The surface this nanobody covers on its target, a type II toxin-antitoxin system HicA family toxin from Paenibacillus, is built from helices, strands and loops. A glutamate and a lysine lie next to a stretch of methionine, leucine and isoleucine side chains.

The target sequence: MAACDPWKYTNVTGEVFRTLRSLAQKEGFHIPNAPSGEFSIRKGGMSLNFHYSWNQNNGGLTITCLKKPSLIGCPMVKGIADQILRQSGGRPA

The starting nanobody: QVQLVESGGGLVQAEGSLRLSCLVSGDIGILDIMGWYRQAPGKQREFVARIFFGDLTEYADSVRGRFTISKDNSKKTLYLQMGSLQPEDTAVYYCRLDSIRPYWGQGTQVTVSS

This is the structural model for those sequences.
């Protein structure tokens, strides 16, 4: 059961996905080198869990927040996800 | 390789105000959390305030309403505006950055006299 509705992104090419994974490492978390999977962000005593599904053929990426602290609302998490995706070359749908 | 340098501490009379600054050398990540902690003589270091994800703030009950945390990303500086200071606020104040690992400053002394 997800904490938020899924978020969709476009223009996620192989290069964009590699850049996204590089930005994740720079921020201290690991996105698997796979078309789908899960990743977690842990900071300041807080933990967030995500699932992603990437269609390499059309550049579509779906990110679903599975767990988050109640203090942090879904719009805030989406805003951060959007920022990271834009920095990597993706576009919010 | 992040370094934090606090400044703005000093001696102030009760009910006075001070603004602390924390200059961050190095890159601040999007997910980084910045905060202030303090340690009075003979006591454990305690949380004062933190700011995360750009605009969410959290305060210890003892300072809520009197202290304001803020940041200026263009100057890579974290601030703590301290108002209505009381002798119980006397402590060494430390800046903390929670990045890929936690970083601490060396601290700045705040002394509030009666």
């Amino acid at each position: 059961m997800a904490a938020c509705d899924p978020w969709k992104y476009t223009n996620v090419t192989g290069e964009v996905f590699r850049t996204l994974r590089s930005l994740a490492q720079k921020e201290g978390f690991h996105i698997p080198n796979a078309p789908s999977g899960e990743f977690s962000i842990r900071k300041g005593g807080m933990s967030l869990n995500f699932h992603y599904s990437w269609n390499q053929n059309n550049g579509g990426l779906t990110i679903t927040c599975l767990k988050k602290p109640s203090l942090i609302g879904c719009p805030m998490v989406k805003g951060i996800a959007d920022q990271i995706l834009r920095q990597s070359g993706g576009r919010p749908a | 390789q992040v370094q934090l340098v606090e400044s703005g501490g000093g001696l102030v009379q009760a009910e006075g105000s001070l603004r602390l600054s924390c200059l961050v050398s190095g890159d601040i990540g999007i997910l980084d959390i910045m905060g202030w902690y303090r340690q009075a003589p003979g006591k454990q270091r305690e949380f004062v305030a933190r700011i995360f994800f750009g605009d969410l703030t959290e305060y210890a009950d003892s300072v809520r309403g009197r202290f304001t945390i803020s940041k200026d990303n263009s100057k890579k500086t974290l601030y703590l505006q301290m108002g209505s200071l009381q002798p119980e606020d006397t402590a060494v104040y430390y800046c903390r950055l929670d990045s890929i690992r936690p970083y601490w400053g060396q601290g700045t002394q705040v002394t509030v006299s009666s």

Every structure and binding outcome here is a computational prediction, and none comes from an experiment. Residues are numbered sequentially along each chain, not by an antibody scheme. Each step mutates the parent sequence, meaning the best design so far.

At the start, the binder's CDR1 loop lies against target E27 and K43. CDR2 covers the nonpolar target residues M46, L71, I72, M76 and I80, and CDR3 reaches target G28.

The first step, I33W in CDR1, is predicted to bind far worse. The isoleucine rests against target K43, whereas with tryptophan no reliable binding arrangement emerges. The large ring probably lacks room beside this target strand.

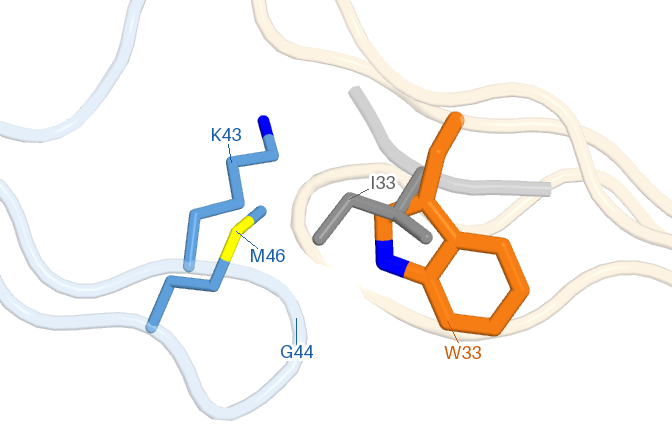
I33W with target K43, G44 and M46; the old side chain is gray, the new one orange and the target's residues blue. Here and below, any dashes link polar atoms that lie close in one sampled model; the text goes by what most predictions agree on, which may be fewer bonds.

Pairing L31W with D32Q gives what is expected to be a much weaker binder. Binder L31 contacts target E27, F29, I41 and K43 and hydrogen-bonds to E27 through the backbone. Binder D32 forms a salt bridge with target K43, though it sits near the like charge of E27. The double mutant cannot be placed with confidence, and added bulk, the lost charge or both could be responsible.

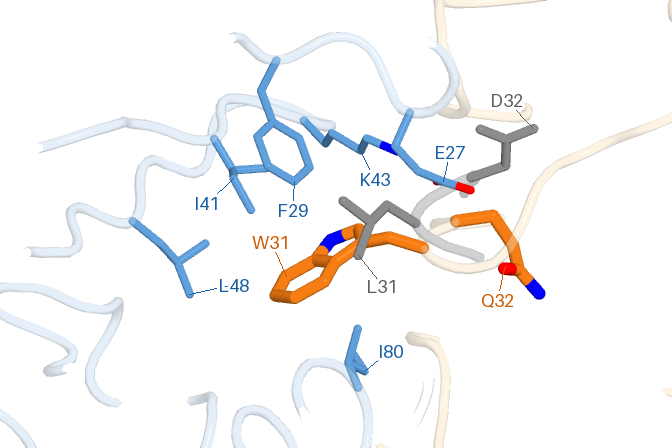
L31W and D32Q among target E27, F29, I41 and K43.

With F52Y in CDR2, predicted binding is about the same. Either ring lies against target M46 and L71, so the hydroxyl appears to add little. Elsewhere, target G44 gains a contact with binder D98 and loses its hydrogen bond to binder R50. The parent sequence stays.

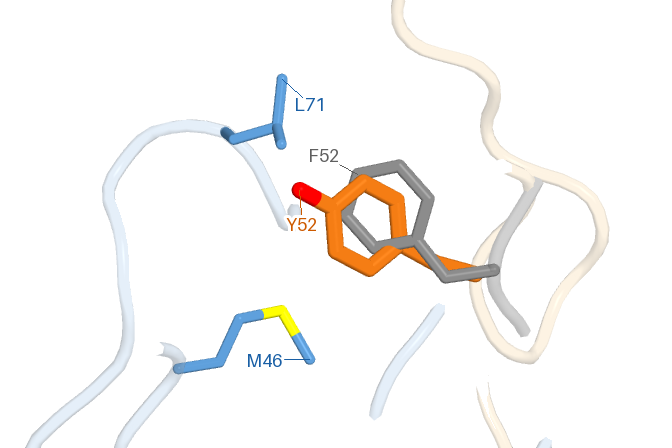
F52Y beside target M46 and L71.

The next step combines F52I with I100V in CDR3, and is predicted to bind better. The smaller, branched I52 keeps target M46 and gives up L71. Binder I100 rested on target G28, while valine only grazes K26, E27 and G28. These lighter contacts do not explain the gain, and neither mutation can be credited alone. Both enter the parent sequence.

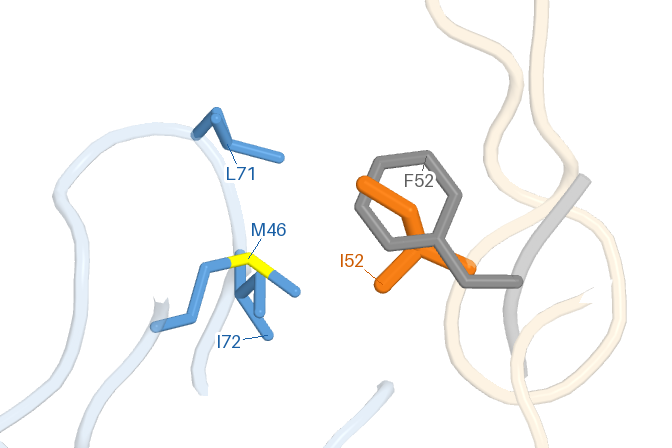
F52I with target M46, L71 and I72.

R50Y, in CDR2, is expected to make a far weaker binder. Arginine donates a hydrogen bond to the backbone of G44, in a target loop. Tyrosine loses that bond and merely brushes target M46 and L71, apparently a poor exchange.

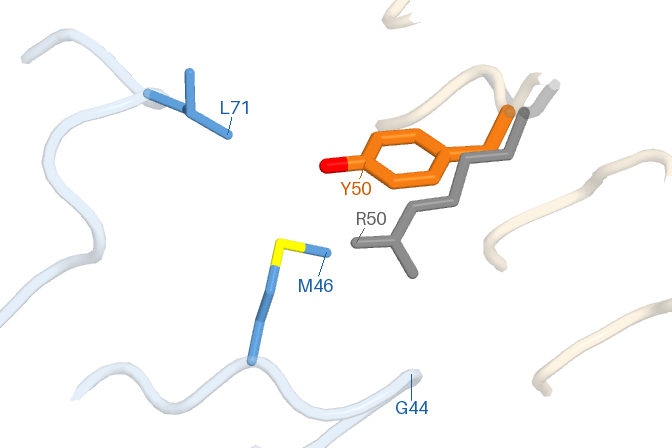
R50Y near target G44, M46 and L71.

R50L, at the same position, is predicted to bind much worse. Leucine cannot donate a side-chain hydrogen bond and finds no lasting contact. Binder I33 and D98 pick up target M46 and G44 respectively, while binder F53 loses M46. Together, the two substitutions suggest that the long reach and polar tip of arginine matter here.

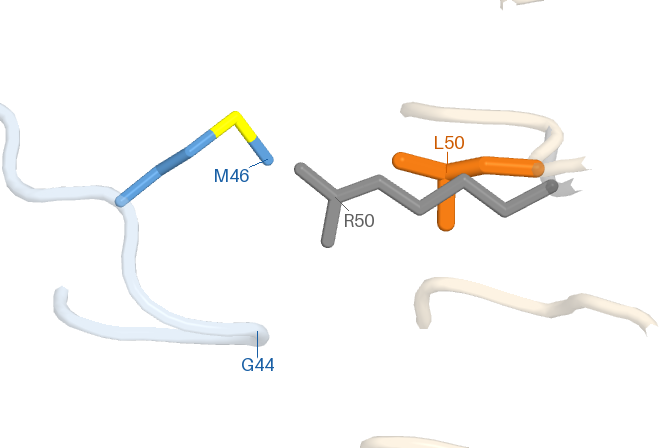
R50L near target G44 and M46.

The CDR3 mutant D98G is expected to be a far weaker binder. The aspartate only skims target K43 and G44, yet with glycine the complex has no dependable geometry. Such light contact hardly accounts for the loss; glycine may leave the loop too flexible to hold its shape.

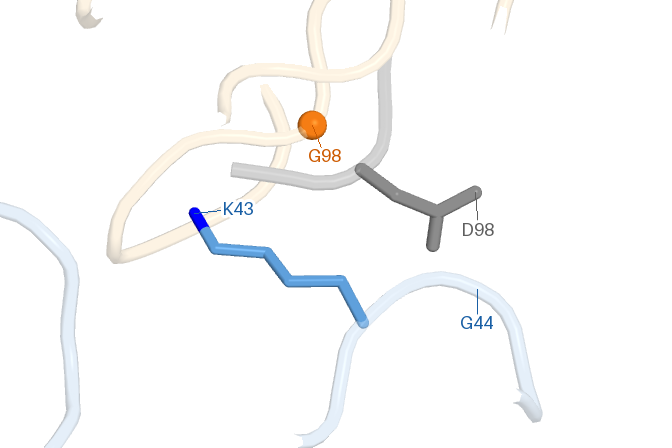
D98G beside target K43 and G44.

T57V, in CDR2, is predicted to bind better. Neither threonine nor the similarly shaped valine stays in contact with the target, so the effect is presumably indirect. Binder L31 gains a backbone hydrogen bond with target K43 and a contact with I80, and binder F53 shifts from target M46 to M76. Swapping a hydroxyl for a methyl may alter how the loops sit. V57 is carried forward.

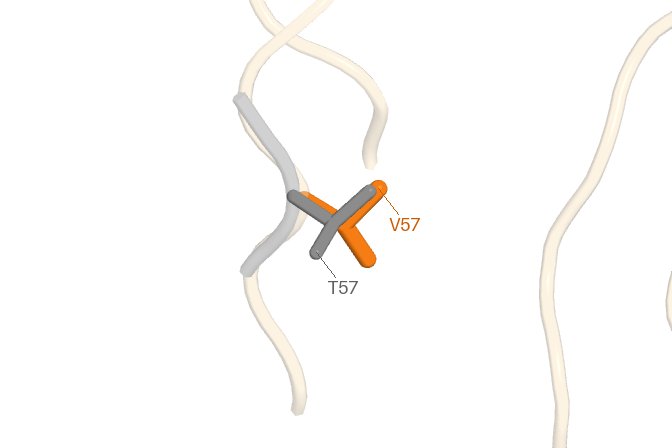
T57V, with no target residue close enough to draw.

With D98H, the nanobody is expected to be a weaker binder. Histidine presses on target K43, which aspartate scarcely reached, and binder S99 adds a backbone hydrogen bond to the same lysine. Binder L31, however, stops packing against it. CDR3 may be engaging K43 at the expense of CDR1.

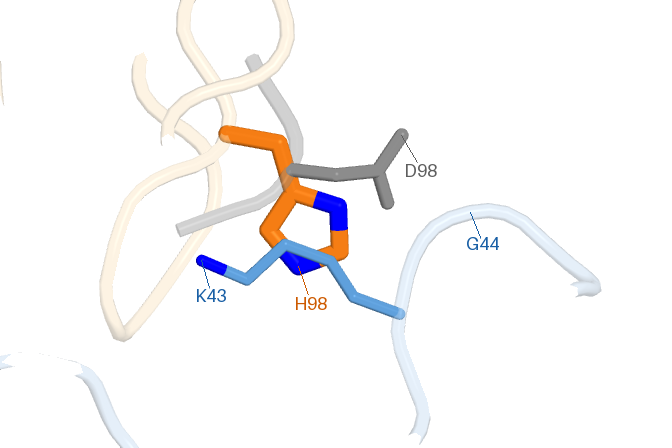
D98H beside target K43 and G44.

E58D, in CDR2, leaves predicted binding essentially unchanged. Glutamate has only a glancing contact with target L71, and the shorter aspartate keeps the charge but has no regular partner. Binder I33 gains target M46 with no evident benefit, and the parent sequence retains E58.

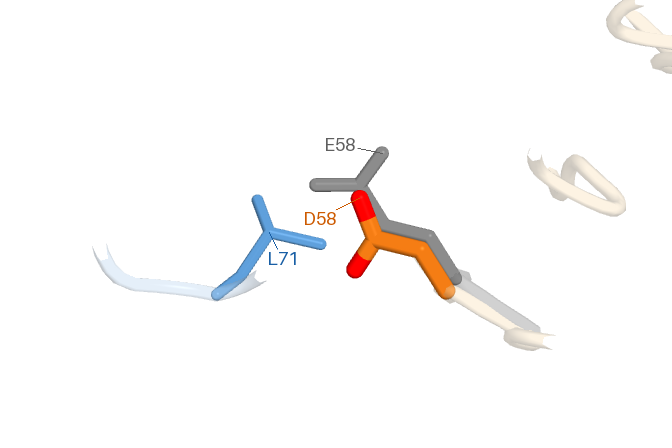
E58D near target L71.

L56F in CDR2 and D98E in CDR3 together yield a design predicted to bind worse. Phenylalanine keeps the leucine's contacts with target L71 and M76 and adds I72, while the longer glutamate hydrogen-bonds to the backbone of target G44. Meanwhile binder L31 loses both its backbone bond with target K43 and its contact with I80. As with D98H, local gains come with losses in CDR1.

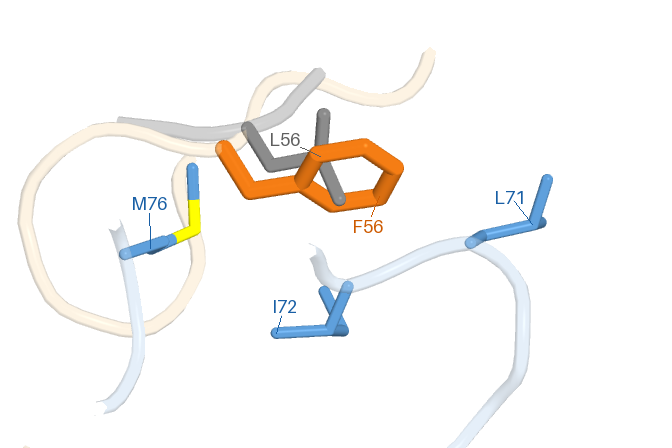
L56F with target L71, I72 and M76.

When L56F is paired with I52M, the binder is expected to be about as strong as the parent sequence. Methionine, like isoleucine, lies against target M46, and F56 spreads over M46, L71, I72 and M76. Binder L31 again loses ground on target K43 and I80, and neither mutation is kept. The comparison casts suspicion on D98E in the previous step, although I52M could be masking a cost of L56F.

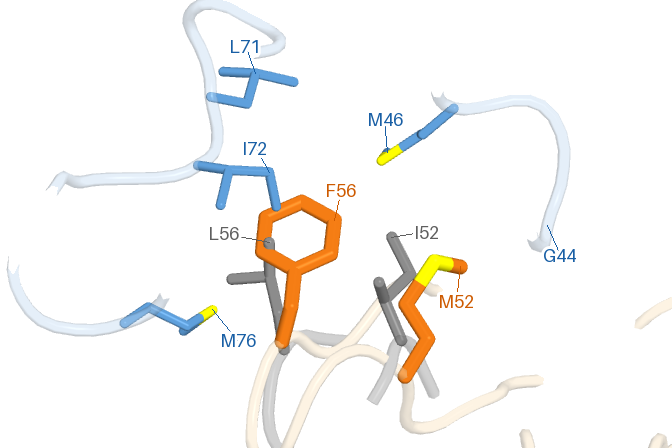
L56F and I52M among target M46, L71, I72 and M76.

A step carrying F53M in CDR2 and V100T in CDR3 is predicted to bind worse. Binder F53 nestles among target L48, I72, M76 and I80, and methionine lets go of M76. Valine by now rests on target G28, which threonine only grazes. The backbone bond between binder L31 and target K43 also disappears. A rigid ring may fill this nonpolar patch better than a flexible chain, but the two mutations cannot be separated.

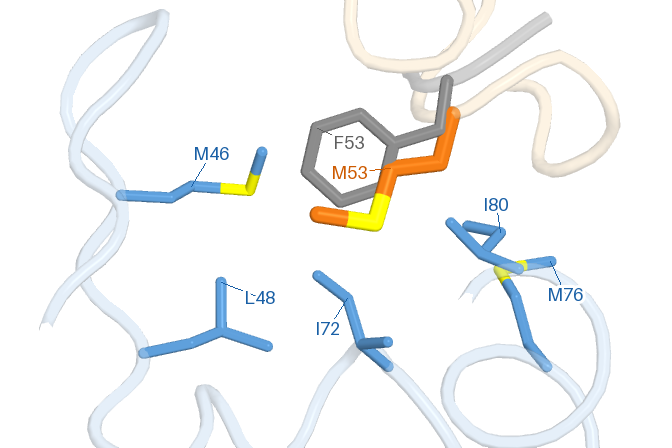
F53M among target L48, I72, M76 and I80.

I52E is expected to produce a much weaker binder. Isoleucine covers target M46, and with glutamate no trustworthy docking is found. Phenylalanine, tyrosine, isoleucine and methionine are all accommodated here, so the likely problem is burying a charge against a nonpolar surface.

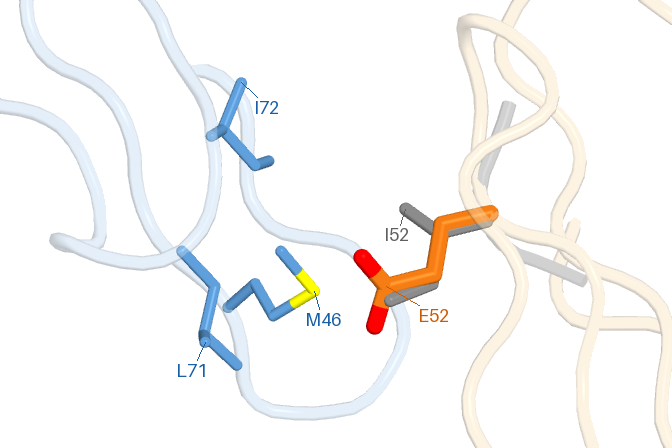
I52E with target M46, L71 and I72.

Back in CDR1, L31T is predicted to bind better. Threonine gives up the leucine's contacts with target F29, I41 and I80 and its backbone bond with K43. It keeps the backbone bond with E27, still lies against E27 and K43, and makes new hydrogen bonds to both. A hydroxyl can both donate and accept, which plausibly suits a spot between an acid and a base. Binder I30, I33 and D55 also gain target I80, M46 and M76 respectively. T31 joins the parent sequence.

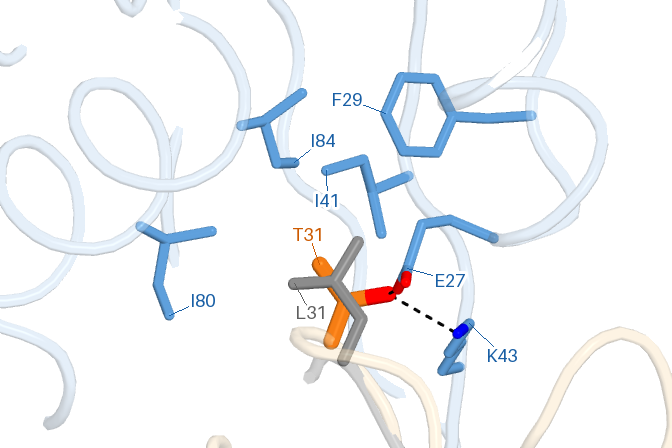
L31T among target E27, F29, I41, K43 and I80.

The L56G mutant is expected to be a weaker binder. Leucine covers target L71 and M76, whereas glycine hardly reaches M76, and neighboring binder D55 loses that methionine too. Lost hydrophobic packing is the simplest reading.

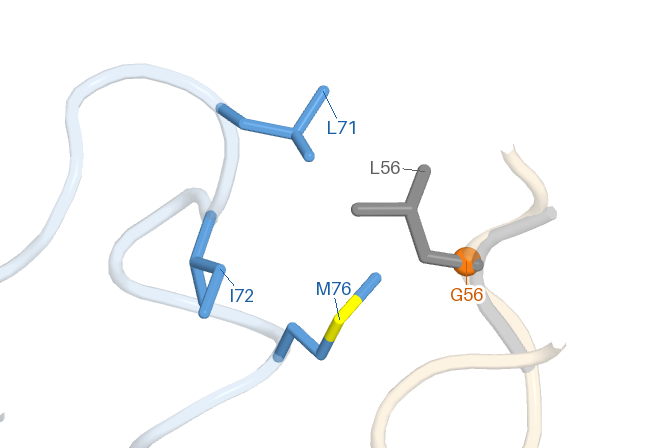
L56G with target L71, I72 and M76.

With R50W, the design is predicted to bind worse. Tryptophan lies against target G44 and M46 but does not reproduce the arginine's hydrogen bond to the G44 backbone. Packing appears to be an inadequate substitute, and arginine stays.

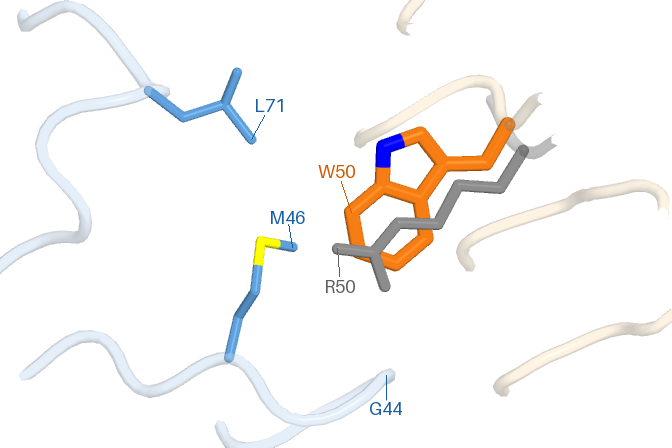
R50W near target G44, M46 and L71.

The best design overall carries L31T, F52I, T57V and I100V. It is predicted to bind far better than the starting nanobody, and its interface is modelled with confidence.

Its sequence: QVQLVESGGGLVQAEGSLRLSCLVSGDIGITDIMGWYRQAPGKQREFVARIIFGDLVEYADSVRGRFTISKDNSKKTLYLQMGSLQPEDTAVYYCRLDSVRPYWGQGTQVTVSS

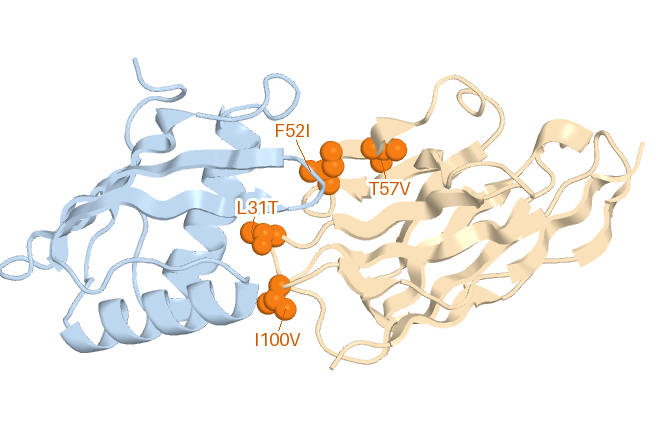
The whole final complex, with the target pale blue, the binder pale orange and the side chains that differ from the start as orange spheres.

On the polar side of this target, the predictions favor a small hydroxyl-bearing residue at binder position 31, bonding to target E27 and K43. Around it, the best design keeps the backbone bond from binder I30 to E27, the salt bridge from binder D32 to K43, and isoleucine at 33. Arginine at binder position 50, reaching the target G44 backbone, is preferred over every replacement tried.

On the nonpolar side, they favor hydrophobic CDR2 side chains: I52 on target M46, F53 among target L48, I72, M76 and I80, and L56 over target L71 and M76. In supporting roles, they favor valine at binder position 57 and aspartate at 98, with valine at 100 supported only alongside I52. They argue against tryptophan in the CDR1 positions tried, a negative charge at 52, glycine at 56 or 98, and added CDR3 contacts that cost CDR1 part of its hold on target K43.